Substitutions in a minibinder against a Sphingobium Rap1a immunity protein

A helix-borne tryptophan offers the broadest side chain at this site on the Rap1a immunity protein domain-containing protein from Sphingobium. The structures shown and every statement about binding come from computation, not measurement.

Target sequence, possibly a single domain: MWRRTRFAPLAAVLCAHGPSMAAAVPPPVVPVPAVKPPNTPVPPDRGIGYLTATQLGARCTDGSTAGTSYCFAFITGVNDTMQAYERWLGQKEFCPDANVSQGDLRKDFLAYLNAYPKNGQGQAASVVVVALKTRYPCKPG

Starting binder, 63 residues: MKLTDKEKIERLKEILEKVKHTIDLAEEAEKQGNGPSANPVVRGMAKFHLDTLYIEALTVLDS

Predicted structure:
Amino acid sequence: MWRRTRFAPLAAVLCAHGPSMAAAVPPPVVPVPAVKPPNTPVPPDRGIGYLTATQLGARCTDGSTAGTSYCFAFITGVNDTMQAYERWLGQKEFCPDANVSQGDLRKDFLAYLNAYPKNGQGQAASVVVVALKTRYPCKPG
Amino acid sequence: MKLTDKEKIERLKEILEKVKHTIDLAEEAEKQGNGPSANPVVRGMAKFHLDTLYIEALTVLDS
């Protein structure tokens, strides 16, 4: 009944355990990060991210060096990740001018969030993607 | 920016086409044994992209 070779078996346990070769180098399973002692509650939602867009927006506007560094690191991390999944999609949808700065990206994210505050409950990374695609669309055929 | 109802429908149609493209990519990867069932990176990318399409649709509706 059970097809052992095509499924990641839960029996990586201990059924006699030598199960052996399927366990030799499993695909890396990135554990869901343990929630650290929270400075900010993790929102209940459908996302895969740590922050809502509202929470990121608060970090981007709090005026501190730490908040600014967090904001820039988050937004540039999302920007860099967009290139990877555009390759998977086979489509390029984000086309910034060559001179777009981190400050421009922060401004554009905040402008989007101000224009669409209902989306503040969305996952921060998803909202950053939409903000950047909205601001810097590729030229339509 | 203000969109008419007709423009909203057209934008939502485009978003649905992107949803189908995402599903088709995930199905193709599944056929190759490297799809969402077996590969958490592909699963994460598909879920993330679909979430961005959802947010984009909300933007269109509020436009």
């Amino acid at each position: 009944m059970w097809r052992r070779t095509r499924f990641a078996p839960l029996a990586a346990v201990l059924c006699a355990h030598g199960p052996s070769m399927a366990a030799a180098v499993p695909p890396p399973v990135v554990p869901v990060p343990a929630v650290k002692p929270p400075n900010t509650p993790v929102p209940p939602d459908r996302g895969i991210g740590y922050l809502t867009a509202t929470q990121l927006g608060a970090r981007c506007t709090d005026g501190s060096t730490a908040g600014t560094s967090y904001c820039f690191a988050f937004i540039t991390g999302v920007n860099d990740t967009m290139q990877a999944y555009e390759r998977w999609l086979g489509q390029k949808e984000f086309c910034p001018d060559a001179n777009v700065s981190q400050g421009d990206l922060r401004k554009d994210f905040l402008a989007y969030l101000n224009a669409y505050p209902k989306n503040g409950q969305g996952q921060a990374a998803s909202v950053v993607v939409v903000a950047l695609k909205t601001r810097y669309p590729c030229k339509p055929g | 920016m203000k969109l008419t109802d007709k423009e909203k429908i057209e934008r939502l149609k485009e978003i649905l086409e992107k949803v189908k493209h995402t599903i088709d990519l995930a199905e193709e990867a599944e056929k190759q044994g490297n799809g969402p069932s077996a590969n958490p990176v592909v699963r994460g990318m598909a879920k993330f992209h679909l979430d961005t399409l959802y947010i984009e649709a909300l933007t269109v509706l509020d436009s």

The tryptophan is target W88, which shares a helical patch with Y85 and L89. Nearby lie the target's A125, S126, V129 and V130, the charged E93 and K133, and a polar group comprising Y112, Y116 and N119. The binder meets the site with two helices, the second running along most of it. Each candidate is made from the working design, the best so far, and compared with it. Substitutions are always in the binder, and the residues they contact belong to the target.

The first candidate is T22→Y/A38→W/D62→M. Binder T22, in helix 1, rests on target W88, the loop residue A38 has no steady contact, and D62, at the end of helix 2, grazes Y116 and K118. Our model estimates that the substitutions diminish binding. It cannot place the binder with confidence, so there are no new contacts to explain the loss.

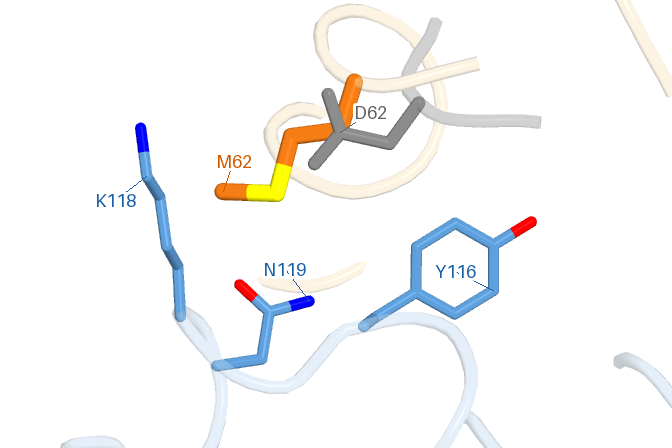
D62→M near target Y116, K118 and N119, with the old side chain in gray, the new in orange and target residues in blue. The close-ups each come from a single predicted structure, whose polar contacts are dashed; the discussion ignores those that don't recur across predictions.

In A26→T/D62→T, binder A26 of helix 1 only brushes target W88, and D62 is similarly marginal beside Y116 and K118. The predicted outcome, with the starting binder as the point of comparison, is a loss. The pose is again uncertain and the cause unclear.

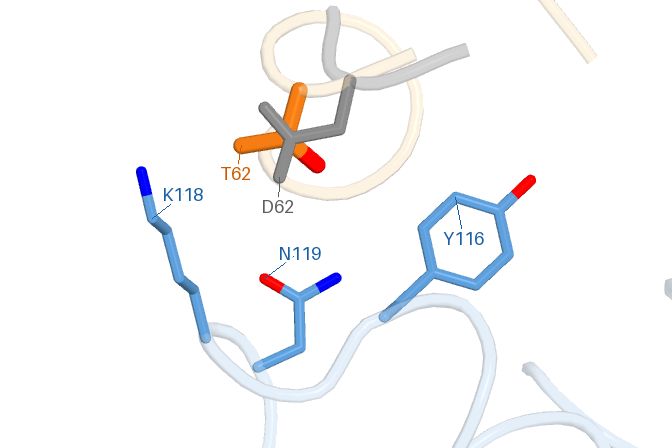
D62→T near target Y116, K118 and N119.

S37→A/A46→V/I55→Y alters a loop serine without steady contacts and two helix 2 residues: A46, against target W88, and I55, against V127 and V130. The modelled binding verdict is about steady, and the starting binder is kept. Binder A37 stays clear of the target, V46 still meets W88, and Y55 keeps V127 while trading V130 for N119 and G122. Binder T22 and V42 both leave W88, so gains and losses may cancel.

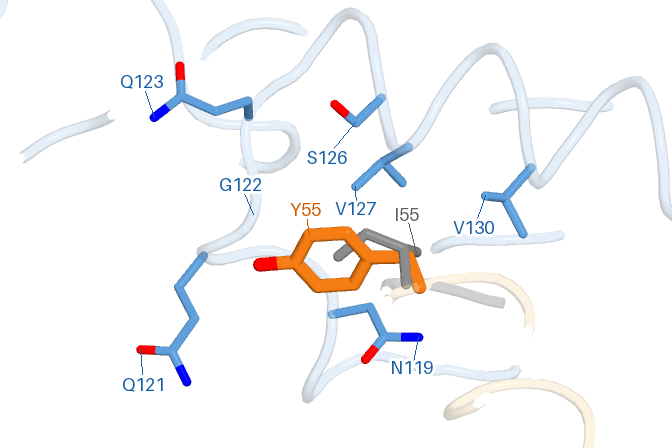
I55→Y among target N119, G122, V127 and V130.

F48→L/H49→R changes neighbors in helix 2. Binder F48 lies among target Y85, A125, S126 and V129, and H49 against Y85 and L89. The computed call is better, and this becomes the working design. Leucine keeps the phenylalanine's partners with less bulk, while arginine retains the histidine's packing and adds a salt bridge to target E93, though it also nears the positive K133. Binder T52 gains a hydrogen bond to Y85, and H21 loses its bond to the L89 backbone. The salt bridge is a plausible contributor, but the two substitutions cannot be separated.

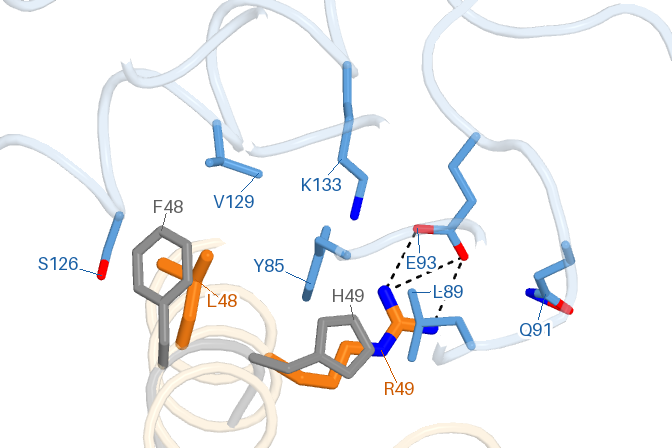
F48→L/H49→R with target Y85, L89, E93, V129 and K133.

T52→I/I55→R replaces a threonine that hydrogen-bonds to target Y85 and contacts S126, V129 and V130, along with an isoleucine resting on V130. Our model estimates that binding diminishes sharply. Binder I52 keeps the packing but cannot form the hydrogen bond, and R55 turns to bond with N119. The pose shifts, breaking the salt bridge from binder K18 to target E93. Extra bulk at these positions may unseat helix 2.

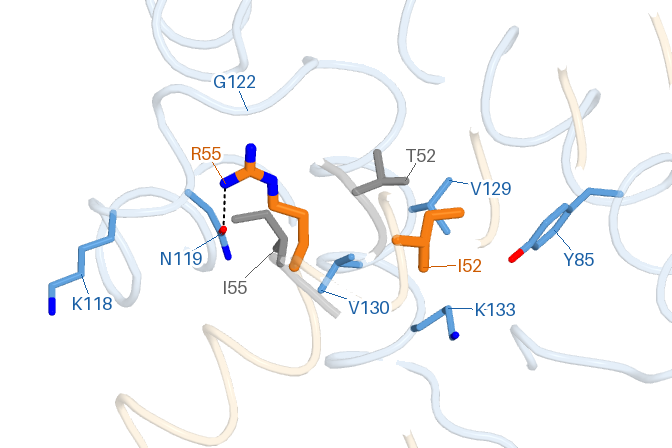
T52→I/I55→R with target Y85, N119, V129 and V130.

In L48→R/D51→N, the outgoing leucine sits among target Y85, A125, S126 and V129, and the aspartate hydrogen-bonds to S126. Against the working design, the expected outcome is a loss. Binder N51 preserves that bond, whereas R48 reaches a hydrogen bond with Q123 and gives up S126 and V129. A charged side chain probably suits this largely nonpolar pocket poorly.

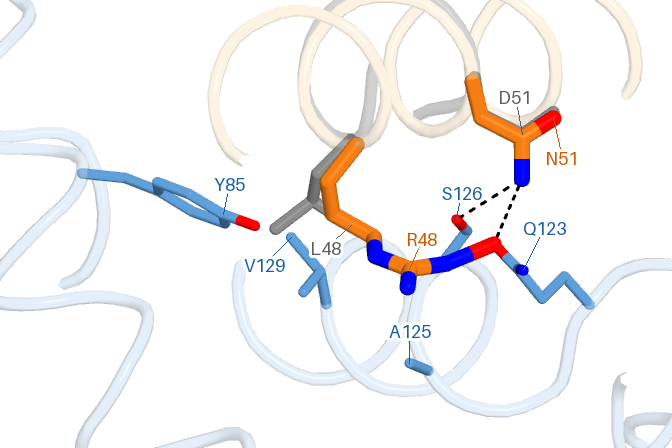
L48→R/D51→N with target Y85, Q123, A125, S126 and V129.

L48→F/I55→F puts rings in place of the leucine in that pocket and the isoleucine on target V130. The predicted verdict is that binding worsens. Binder F48 keeps the pocket contacts and adds target I48, and F55 moves to N119, G122 and S126. Meanwhile, hydrogen bonds from binder T52 to Y85 and from T59 to N119 disappear. The rings may gain surface at the expense of the fit around them.

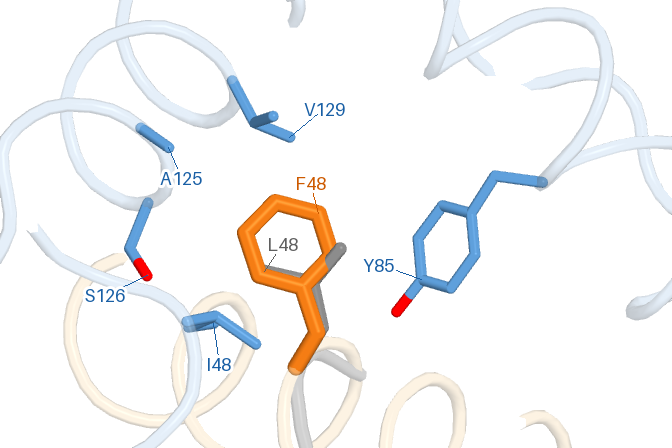
L48→F with target I48, Y85, A125, S126 and V129, the old binder overlaid on the new pose.

T52→S/L58→K shortens the threonine that bonds to target Y85 and touches S126, V129 and V130, and replaces a helix 2 leucine that skims N119. The model's call is better, and both substitutions are carried forward. Binder S52 keeps only S126 and V129, and K58 stays peripheral, near K118 and N119. The Y85 hydrogen bond thus appears dispensable. Binder L48 now reaches target T81, and H21 meets L89 and Q91, suggesting that the smaller residue may let the helices settle more closely.

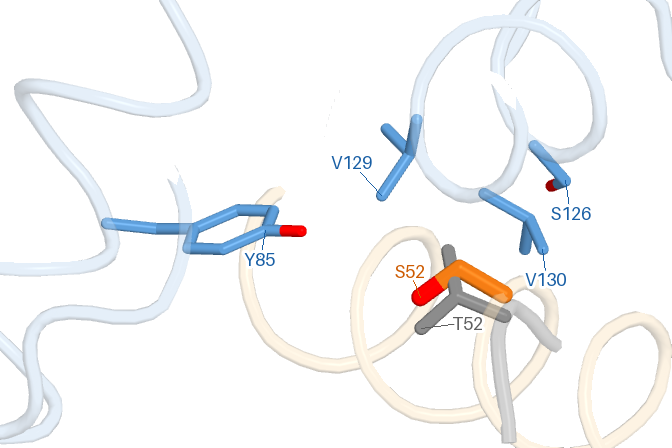
T52→S with target Y85, S126, V129 and V130.

L25→V/V42→K/I55→Y involves both helices. Binder L25 contacts target W88 and L89, V42 contacts W88, and I55 now lies against N119, V127 and V130. Our model estimates that the set boosts binding, making it the working design. Binder V25 keeps both partners, and K42 stays on W88, where lysine's long aliphatic stem can suit an aromatic face. Binder Y55 covers N119, G122 and S126, and H21 regains its bond to the L89 backbone. Since I55→Y also appeared in a neutral candidate, its value may depend on the accompanying residues.

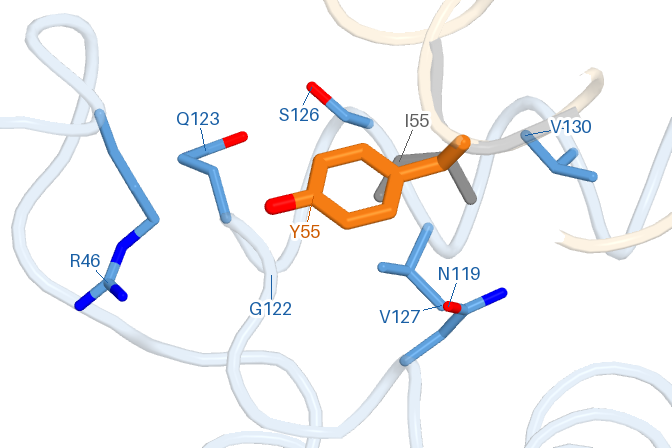
I55→Y among target N119, G122, S126, V127 and V130.

V25→L/K42→A changes two residues on target W88, the valine also touching L89. The predicted outcome, relative to the working design, is a large loss. Binder L25 keeps the same partners, but A42 has no steady contact, and H21 loses its hold on L89 and Q91. Alanine is probably too short to cover the tryptophan, and the longer leucine may also nudge helix 1 away.

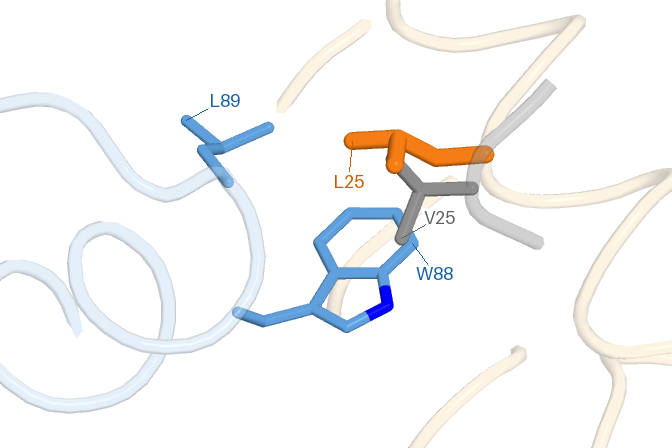
V25→L beside target W88 and L89.

In K18→R/S52→D, the helix 1 lysine forms a salt bridge with target E93 while lying close to K133, and the serine rests on S126 and V129. The modelled verdict is that binding worsens greatly. Yet the contacts look favorable: R18 keeps the bridge, and D52 adds a hydrogen bond to Y85 and a salt bridge to K133. The cost of stripping water from a carboxylate beside V129 may outweigh those bonds, and binder L48 also loses its contact with that valine.

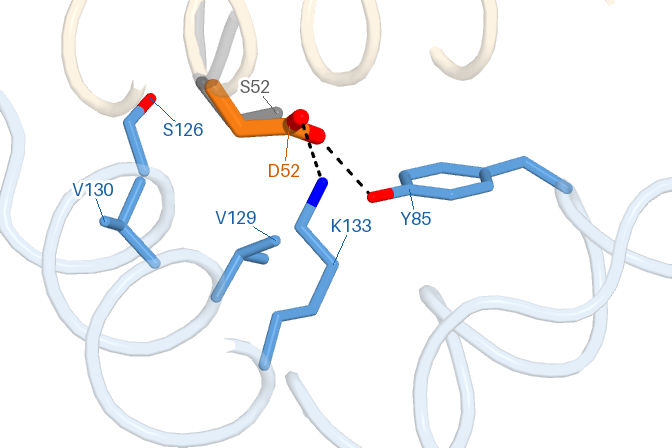
S52→D with target Y85, S126, V129 and K133.

H21→Y/Y55→L replaces the histidine that bonds to the target's L89 backbone and touches Q91, and the tyrosine over N119, G122 and S126. The computed call is worse. Binder Y21 preserves the bond and the Q91 contact, while L55 leaves G122 and picks up V127 and V130. Binder D62 also parts from Y116. Leucine may fit the surface around the glycine less well than a flat ring, though the contacts leave the cause open.

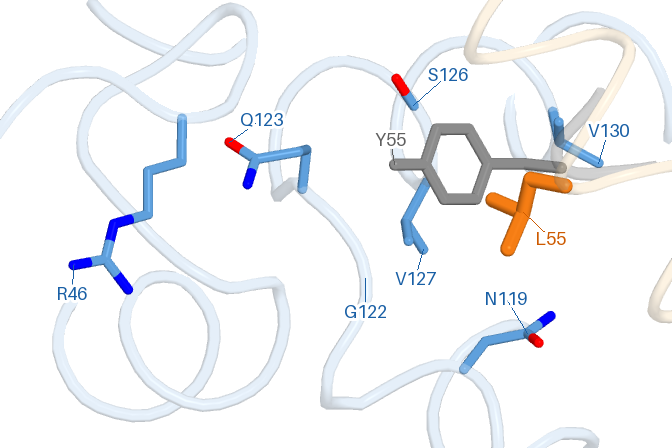
Y55→L among target N119, G122, S126, V127 and V130.

T22→F/A46→P/S52→W changes a threonine now just brushing target L89, the alanine on W88, and the serine on S126 and V129. Our model estimates that binding falls steeply. Binder F22 reaches W88 and L89, and W52 adds M82 and Y85, but P46 has no steady contact. The pose shifts and binder K18 loses its salt bridge to E93. Proline may distort helix 2, and tryptophan is probably too large for the serine's place.

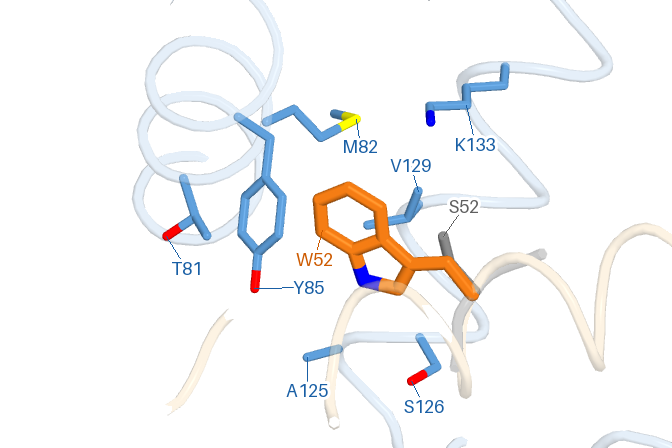
S52→W with target M82, Y85, S126 and V129, the old binder overlaid on the new pose.

M45→V/A46→L/T59→G lies wholly in helix 2. Binder M45 spans target A84, Y85 and W88, A46 touches W88, and T59 hydrogen-bonds to Y112 and N119 while resting on Y116. The expected outcome against the working design is a large loss. Binder V45 no longer reaches A84, L46 makes no steady contact, and G59, lacking a hydroxyl, forfeits both hydrogen bonds. Any of these could contribute, as could glycine's tendency to loosen a helix.

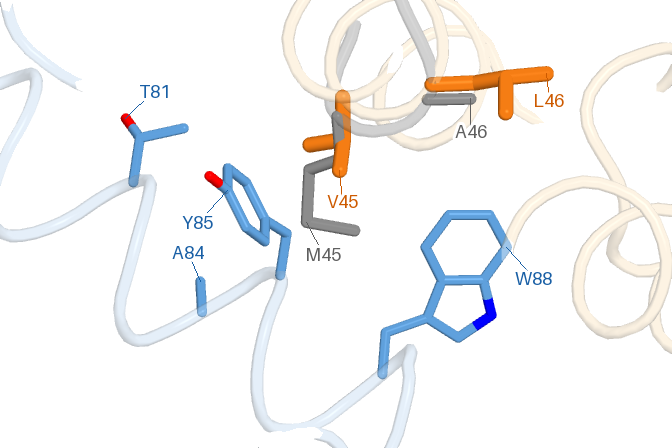
M45→V/A46→L with target T81, A84, Y85 and W88.

K42→W/R49→F/S52→N replaces the lysine on target W88, the serine on S126 and V129, and an arginine that lies along Y85 and L89, bonds to Q91 and pairs with E93. The predicted verdict is much worsened binding. No reliable pose emerges, so explanation is tentative, but phenylalanine could supply neither of the arginine's polar interactions.

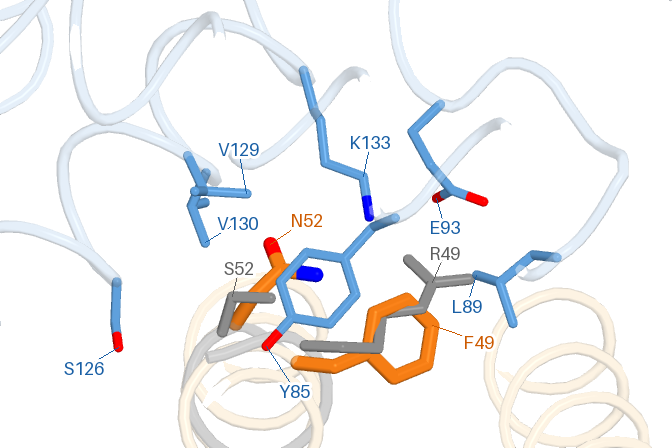
R49→F/S52→N with target Y85, L89, E93, S126 and V129.

In H21→N/E56→D, the histidine bonds to the target's L89 backbone and touches Q91, while the helix 2 glutamate rests on V130 and pairs with K133. The model's call is far worse. Binder N21 keeps Q91 but loses the backbone bond, and D56 keeps the salt bridge but leaves V130. Both replacements remain polar, so their shorter reach is a likely explanation.

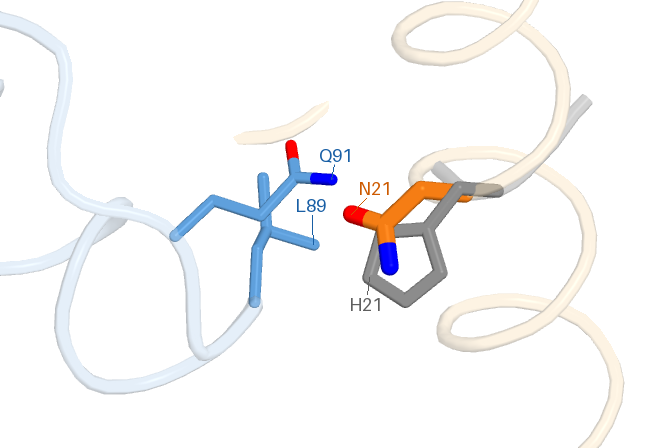
H21→N beside target L89 and Q91.

V25→M/R49→P alters the valine on target W88 and L89 and the arginine linking Y85, L89, Q91 and E93. Our model estimates that binding diminishes greatly. Both new residues keep the nonpolar contacts, but P49 has no bond to Q91 or E93, and binder D51 loses its hydrogen bond to S126. Proline probably both removes useful polar interactions and disturbs the middle of helix 2.

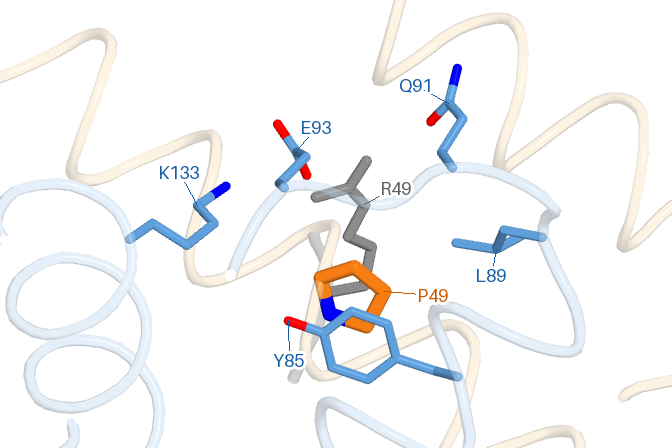
R49→P with target Y85, L89, Q91, E93 and K133.

H21→Q/Y55→M again changes the histidine at target L89 and Q91 and the tyrosine over N119, G122 and S126. Compared with the working design, the predicted outcome is a large loss. Binder Q21 keeps the backbone bond and adds one to Q91, while M55 exchanges N119 for V127, and D62 leaves Y116. Two flexible chains may hold the pose less firmly than two rings, but the contacts do not account for a loss this size.

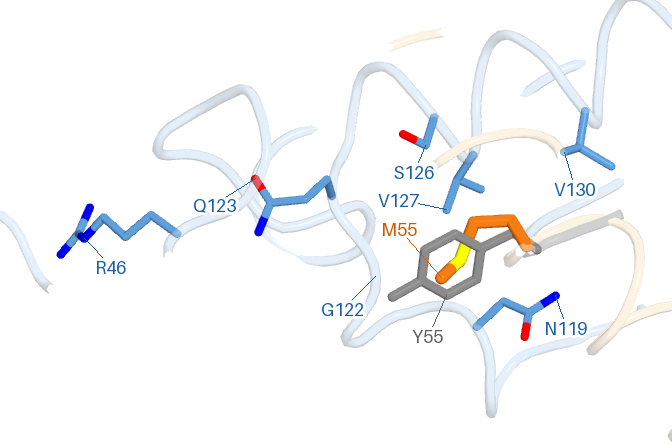
Y55→M among target N119, G122, S126 and V127.

K18→E/R49→Q replaces both positive residues that pair with target E93, each of which also lies near K133. The computed verdict is that binding worsens markedly. Binder E18 pairs with K133 but faces the like charge of E93. Binder Q49 still lies along Y85 and L89 and bonds to Y85, but loses Q91 and E93. Leaving that glutamate without a positive partner probably costs more than the new bonds return.

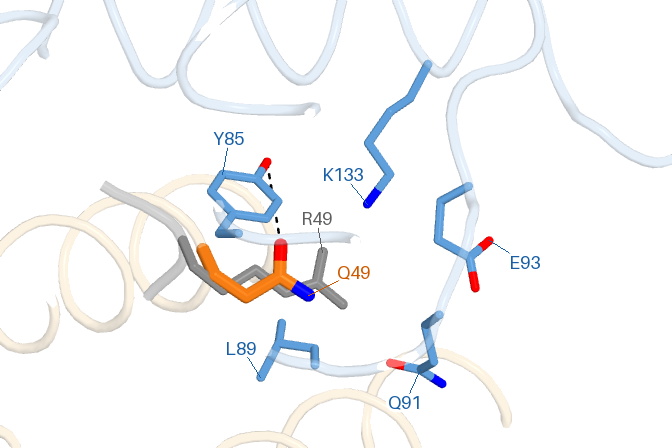
K18→E/R49→Q, showing position 49 with target Y85, L89, Q91, E93 and K133.

The best design overall is the working design carrying L25→V/V42→K/F48→L/H49→R/T52→S/I55→Y/L58→K. It is predicted to bind far better than the starting binder, with a confidently modelled interface.

Final sequence: MKLTDKEKIERLKEILEKVKHTIDVAEEAEKQGNGPSANPVKRGMAKLRLDSLYYEAKTVLDS

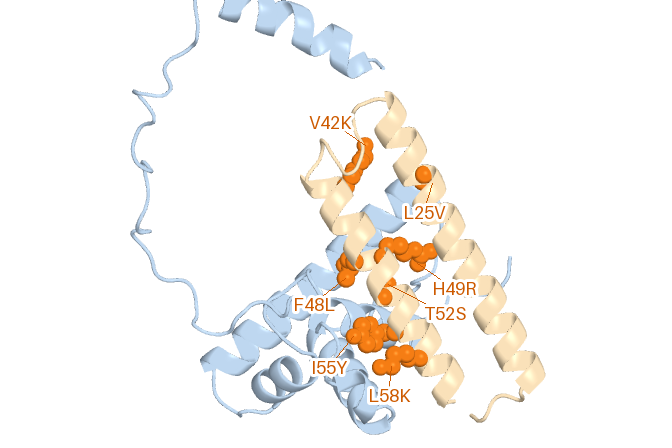
The final complex, with the target in pale blue, the binder in pale orange and the side chains that differ from the start as orange spheres.

Because substitutions always came in groups, preferences at single positions remain inferences. The predictions favor covering the target's A84, Y85, W88 and L89 patch with a compact valine at binder position 25, long side chains at 42 and 45, and alanine at 46. They favor leucine at 48 in the pocket formed by target Y85, A125, S126 and V129, a small uncharged residue at 52, and tyrosine at 55 over N119 and G122.

Around this core, the predictions favor positive binder residues at 18 and 49 facing target E93, and glutamate at 56, long enough to meet both V130 and K133. Binder H21, D51 and T59 supply hydrogen bonds to the target's L89 backbone, to S126, and to Y112 and N119, respectively. The predictions argue against charge at 48 or 52, bulk at 52, proline or glycine in helix 2, and shortened side chains at 21, 42, 45 or 56. An added hydrogen bond or salt bridge is not in itself a sign of better predicted binding, since several candidates gain one and still fare worse.